A PDZ domain typically holds the tail of another protein in a groove, so a binder must satisfy exposed backbone groups while fitting its side chains among hydrophobic and charged neighbors. The target here is a PDZ domain-containing protein from Gammaproteobacteria.

Target sequence: MSLSLEGIGAVLQSDNEHVKIVRLVPAGPAEKSKQLAPADKIVGVGQANDNMVDVIGWRLDEVVKLIRGPKGSVVRLEVIPATNAPNDQKSKVVAITREAVKLEEQAAKKSVLKLDHQGQS

Starting minibinder, 75 residues: PSVQDRIERAARRLMRRLRREREENANEEDLGPEPYEFEVYDPDEEGEEEILVAELTIYVDLLTGRDSFNPFLYA

Every verdict on binding below, like every structure, comes from computation rather than measurement.

At the start, the binder's last strand pairs with target Gly9, Ala10 and Leu12, while its first strand runs along target Ser111 to Leu115. Each design mutates the parent sequence, the best so far, and its mutations carry forward only if predicted affinity rises.

## Design 1

What does Glu49Asn do in a binder loop?

Prediction: Predicted affinity is essentially unchanged. Neither residue keeps a stable contact with the target, so removing the charge probably costs little.

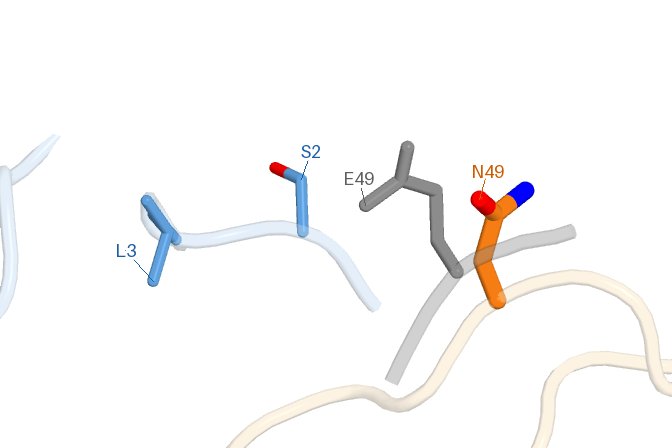
Glu49Asn near target Ser2 and Leu3, with the old side chain gray, the new one orange and target residues blue. Each close-up shows one of several predicted models, with close polar atoms joined by dashes; some don't hold up in repeat predictions, and the text doesn't count them.

## Design 2

How does Pro71Leu fare in the last strand?

Prediction: Predicted affinity rises, and Leu71 joins the parent sequence. Both residues only graze target Leu12, Gln13 and Leu60, so contacts do not explain the gain. Proline restricts the backbone and lacks an amide hydrogen, and replacing it may help the strand form.

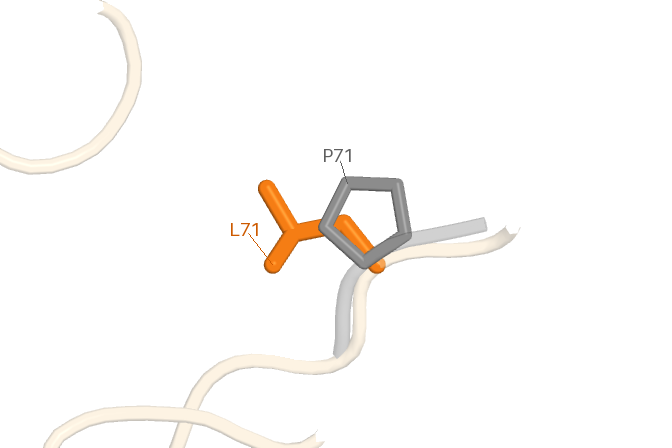
Pro71Leu, with no target residue near enough to be drawn.

## Design 3

What follows from Arg6Lys/Glu49Gln?

Prediction: Predicted affinity holds steady. In the first helix, Lys6 keeps the positive charge but trades a hydrogen bond to the backbone of target Asp116 for packing against Leu115, perhaps an even exchange. Binder Gln49 makes no lasting contact.

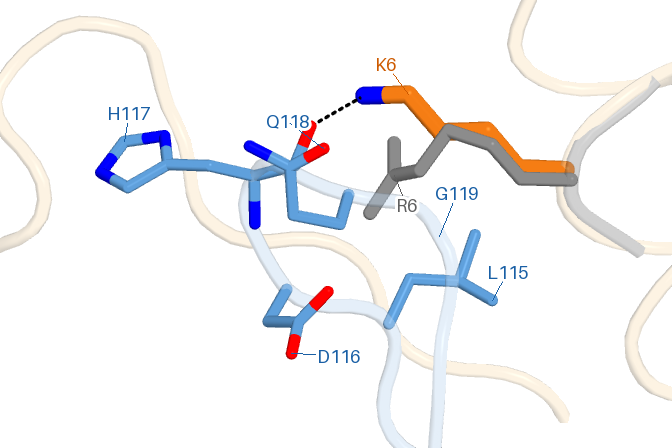
Arg6Lys beside target residues Leu115 through Gly119.

## Design 4

Does Phe72His/Tyr74Phe make a difference in the last strand?

Prediction: There is little change in predicted affinity. Binder His72 still meets target Gln13 and Val22, and adds Val11. Binder Phe74 keeps target Val11 and Leu103 but loses Leu5 and a backbone hydrogen bond to Arg68. Flat rings at both positions may preserve enough packing.

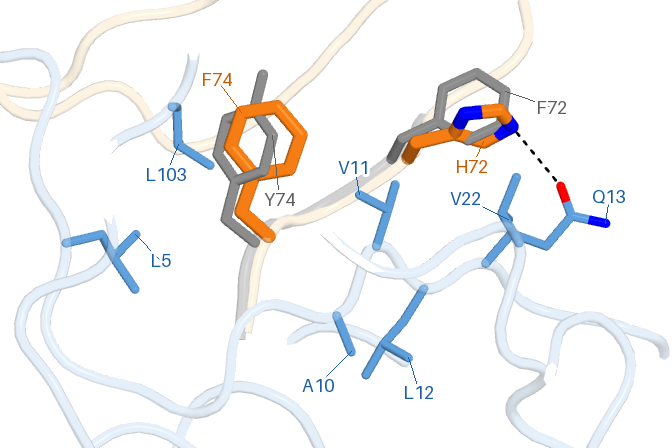
Phe72His/Tyr74Phe among target Leu5, Val11, Gln13, Val22 and Leu103.

## Design 5

What happens when Glu55Lys reverses a charge in the second strand?

Prediction: Predicted affinity falls. Binder Glu55 forms salt bridges with target Arg23 and Lys110. Lysine loses both and puts a positive charge near Arg23, so attraction probably gives way to repulsion.

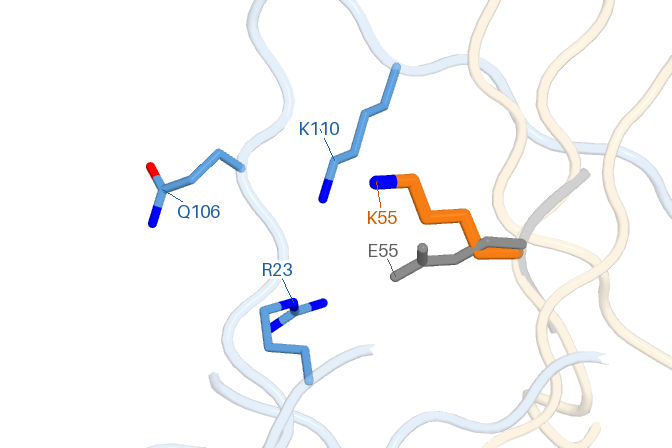
Glu55Lys with target Arg23, Gln106 and Lys110.

## Design 6

How does the last strand take Asn70Glu/Leu73Phe?

Prediction: Predicted affinity rises, and both mutations are kept. Binder Phe73, like leucine, pairs its backbone with target Leu12 and rests against Leu60, Asp61 and Val64. Position 70 still only brushes target Gln13, while binder Gln4 gains hydrogen bonds to target Leu60 and Asp61. The ring may cover this helix better, but neither mutation is tested alone.

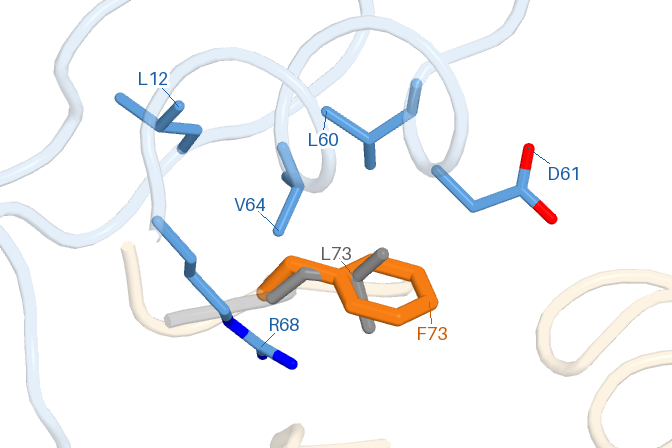
Leu73Phe with target Leu12, Leu60, Asp61 and Val64.

## Design 7

What is the effect of Glu37Leu/Phe72Ile?

Prediction: A fall in predicted affinity follows. In the first strand, Leu37 retains the contacts with target Lys110 and Ser111. Binder Ile72 keeps target Val11 and Gln13 but no longer reaches Val22. A ring may span that surface better, though the lost negative charge near target Lys110 could also matter.

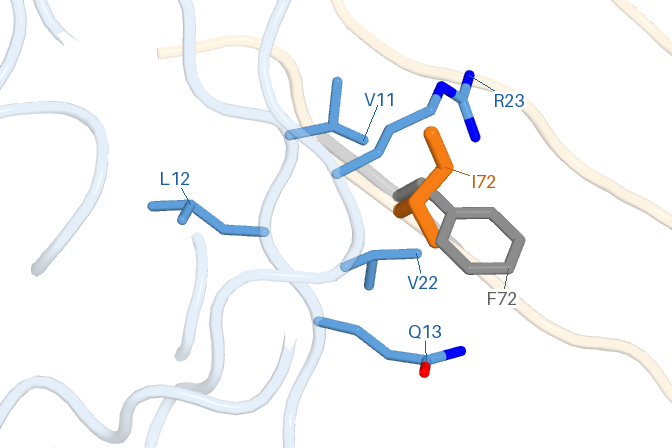
Phe72Ile beside target Val11, Gln13 and Val22.

## Design 8

What does Glu50Ile/Glu55Lys do in the second strand?

Prediction: Predicted affinity falls. Binder Ile50 gives up a salt bridge to target Lys114, packing against Met1 and backbone pairing with Ser2. Binder Lys55 loses its salt bridges and sits near the like charge of target Lys110. Since Glu55Lys is unfavorable alone, the cost of Glu50Ile is uncertain.

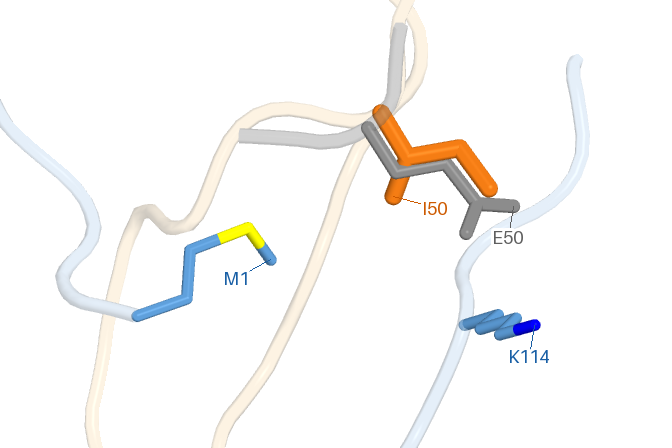
Glu50Ile with target Met1 and Lys114.

## Design 9

Does Pro1His/Arg13Tyr shift the balance?

Prediction: Predicted affinity stays about level. The binder's first residue skims target Gln118 either way, and Tyr13, in the first helix, loses only a marginal contact with target Gln120. Both positions appear peripheral.

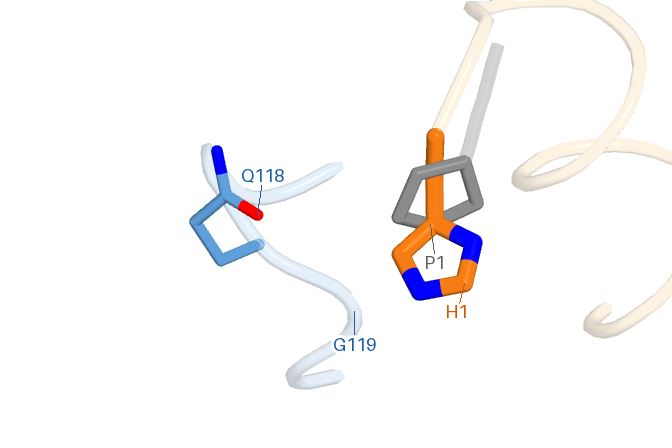
Pro1His near target Gln118 and Gly119.

## Design 10

How does Arg6Tyr/Phe73Val compare with the parent sequence?

Prediction: Its predicted affinity falls. The smaller Val73 keeps its backbone pairing but loses target Asp61. Binder Tyr6 lies against target Leu115 and Asp116 without arginine's hydrogen bond, and binder Leu14 and Phe38 lose contact with target Leu113. Either mutation could be responsible.

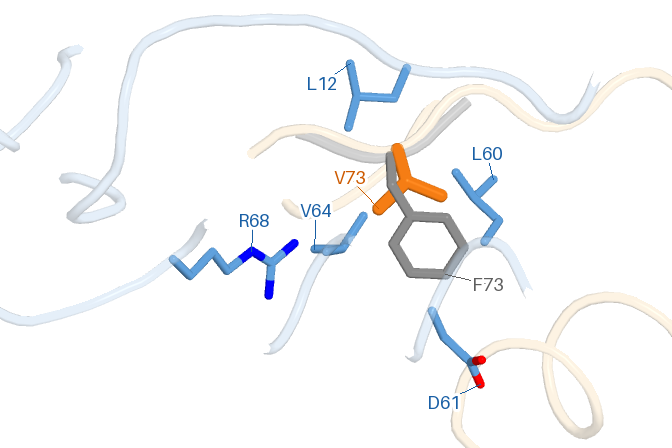
Phe73Val with target Leu12, Leu60, Asp61 and Val64.

## Design 11

What comes of Ile51Glu in the second strand?

Prediction: Predicted affinity hardly moves. Isoleucine only grazes target Ser2, whereas glutamate forms a salt bridge with target Arg68. However, binder Val53 loses its hydrogen bond to that arginine, and binder Glu49 lets go of target Ser2. Gains and losses may cancel.

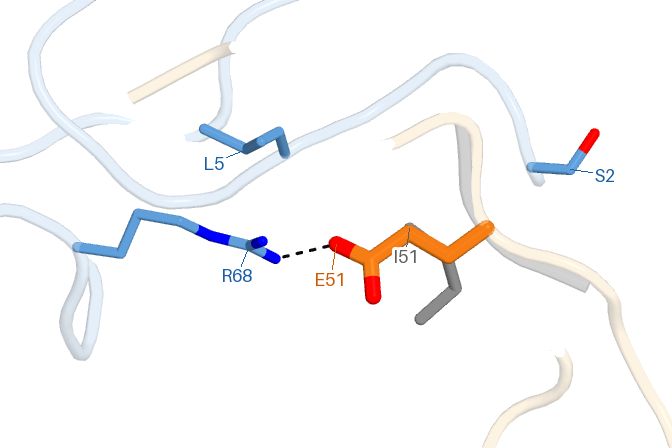
Ile51Glu with target Ser2, Leu5 and Arg68.

## Design 12

Where does Glu55Thr/Tyr74Asn lead?

Prediction: Predicted affinity falls sharply. Neutral Thr55 cannot form salt bridges with target Arg23 and Lys110. Binder Asn74 keeps its contacts with target Arg68 and Leu103 but loses Val11. Removing a charge and a ring together plausibly weakens separate parts of the modelled interface.

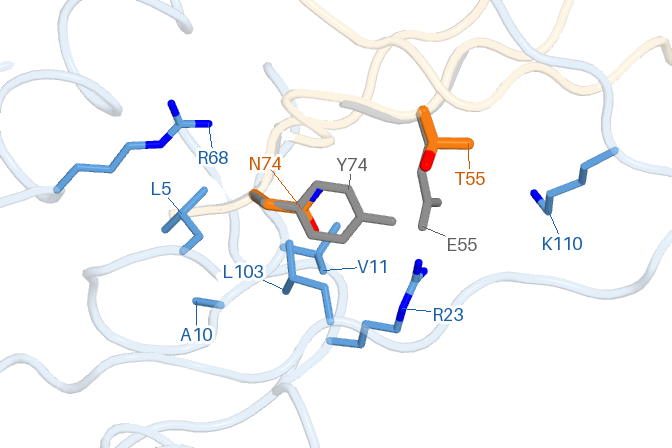
Glu55Thr/Tyr74Asn among target Val11, Arg23, Arg68, Leu103 and Lys110.

## Design 13

What happens with Glu39Met/Phe73Leu?

Prediction: Predicted affinity is about the same. In the first strand, Met39 preserves packing against target Gln106 and Lys110 and backbone pairing with Ser111 and Leu113. Binder Leu73 meets the same residues as phenylalanine, which cautions against crediting the ring alone for Design 6.

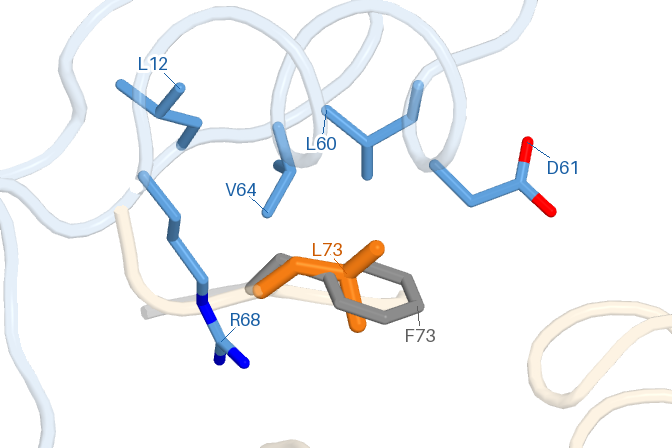
Phe73Leu with target Leu12, Leu60, Asp61 and Val64.

## Design 14

How does Glu39Gly/Thr57Val fare?

Prediction: Predicted affinity rises, and both mutations enter the parent sequence. Binder Gly39 loses side-chain packing against target Gln106 and Lys110 but keeps its backbone pairing. Binder Tyr74 now reaches target Gln106, binder Glu55 rests against target Lys110, and binder Tyr41 gains target Leu3. Glycine may make room for these contacts. Binder Val57 has no stable target contact but could steady the second strand, so the credit cannot be divided.

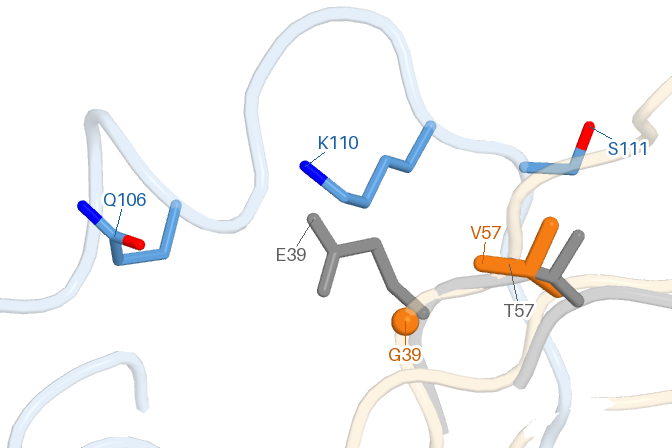
Glu39Gly/Thr57Val with target Gln106, Lys110 and Ser111.

## Design 15

What does Pro43Glu/Phe73Leu bring?

Prediction: Predicted affinity falls. In the first strand, proline's packing against target Leu115 and His117 is replaced by a hydrogen bond to His117. Binder Leu73 keeps the same partners and is tolerated in Design 13, making Pro43Glu the likelier cause, though it is not isolated.

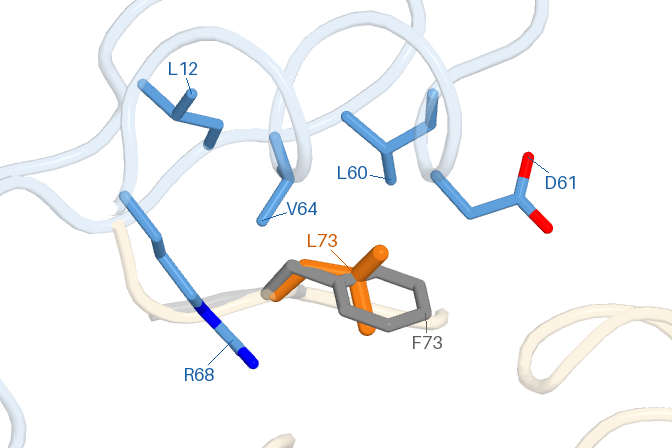
Phe73Leu beside target Leu60, Asp61, Val64 and Arg68.

## Design 16

What is the result of Tyr41Met/Ala75Ile?

Prediction: There is a large fall in predicted affinity. In the first strand, Met41 loses tyrosine's packing against target Met1, Leu3 and Val112, along with backbone pairing to Leu113 and Leu115. The binder's terminal Ile75 keeps its backbone bonds and adds packing against target Ile8, Ala10, Val64 and Arg68. That may reflect crowding, or a gain too small to offset losing the tyrosine.

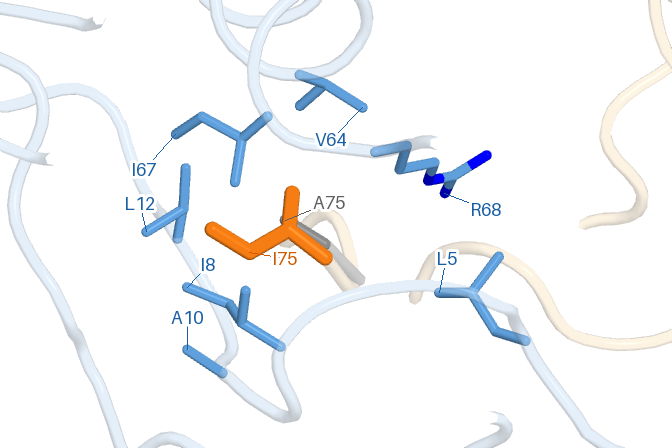
Ala75Ile among target Ile8, Ala10, Leu12, Val64, Ile67 and Arg68.

## Design 17

What does Tyr41Asp do on its own?

Prediction: Predicted affinity falls steeply, and the variant cannot be placed reliably on the target, so its contacts are unknown. A short, charged side chain is probably a poor substitute for a ring against the hydrophobic target residues Met1, Leu3 and Val112.

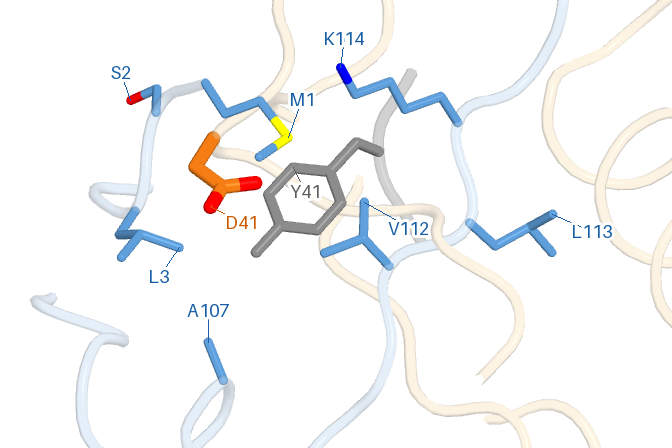
Tyr41Asp overlaid on the parent's pose, with target Met1, Leu3 and Val112.

## Design 18

How does the interface respond to Pro43Glu/Tyr74Asn?

Prediction: Predicted affinity falls. Binder Glu43 loses hold of target Leu115 and His117, while binder Asn74 keeps target Leu103 and Arg68 but loses Val11 and Gln106. Both mutations remove packing, and either may contribute.

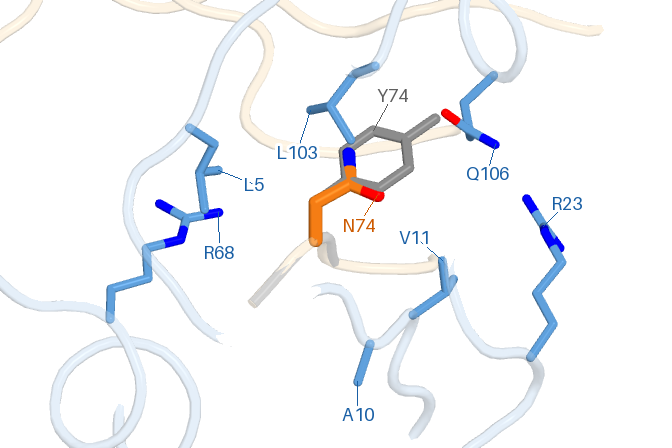
Tyr74Asn with target Val11, Arg68, Leu103 and Gln106.

## Design 19

What follows from Val40Ile/Leu52Met, in the first and second strands?

Prediction: With this pair, predicted affinity falls. Binder Ile40 keeps target Leu115 and adds Leu113. Binder Met52 leaves target Leu3 and Leu103 for Gln106 and Ala107, and loses backbone pairing with Ser2. Branched leucine may fit that hydrophobic patch better, although the mutations are not tested separately.

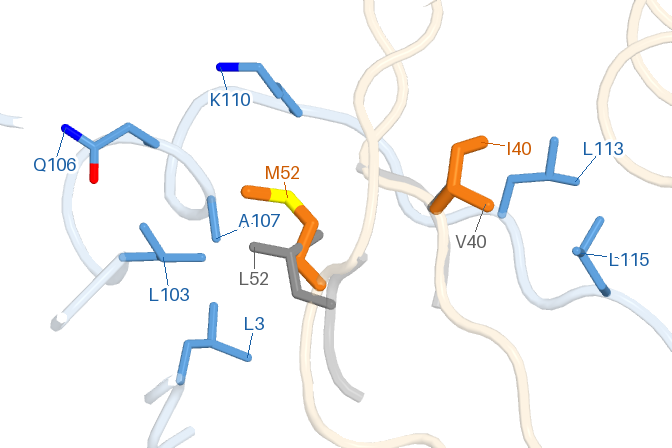
Val40Ile/Leu52Met with target Leu3, Leu103, Gln106, Ala107, Leu113 and Leu115.

## The resulting binder

Design 14 is the best overall. It carries Glu39Gly/Thr57Val/Asn70Glu/Pro71Leu/Leu73Phe, has a confidently modelled interface, and stands far above the start in predicted affinity.

Final sequence: PSVQDRIERAARRLMRRLRREREENANEEDLGPEPYEFGVYDPDEEGEEEILVAELVIYVDLLTGRDSFELFFYA

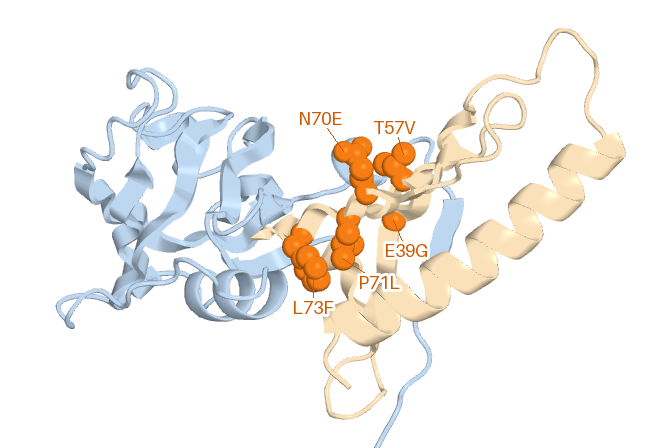
The final complex, with the target pale blue, the binder pale orange and side chains that differ from the start as orange spheres.

## What this target wants

The predictions favor a binder that pairs its backbone with both target Ile8 to Leu12 and target Ser111 to Leu115. The clearest side-chain preferences are tyrosine at binder position 41 against a hydrophobic patch, glutamate at 55 facing target Arg23, and leucine over proline at 71.

Paired mutations give less certain support for rings at binder positions 72 and 74, phenylalanine or leucine at 73, proline at 43, leucine at 52, and glycine at 39 together with valine at 57. Alanine remains the safer choice at 75.

The predictions disfavor a positive charge at binder position 55, losing the ring at 41, and combinations that replace the packing at 43 or 74 with polar side chains. An added salt bridge or extra packing need not raise predicted affinity when existing contacts are lost along the way.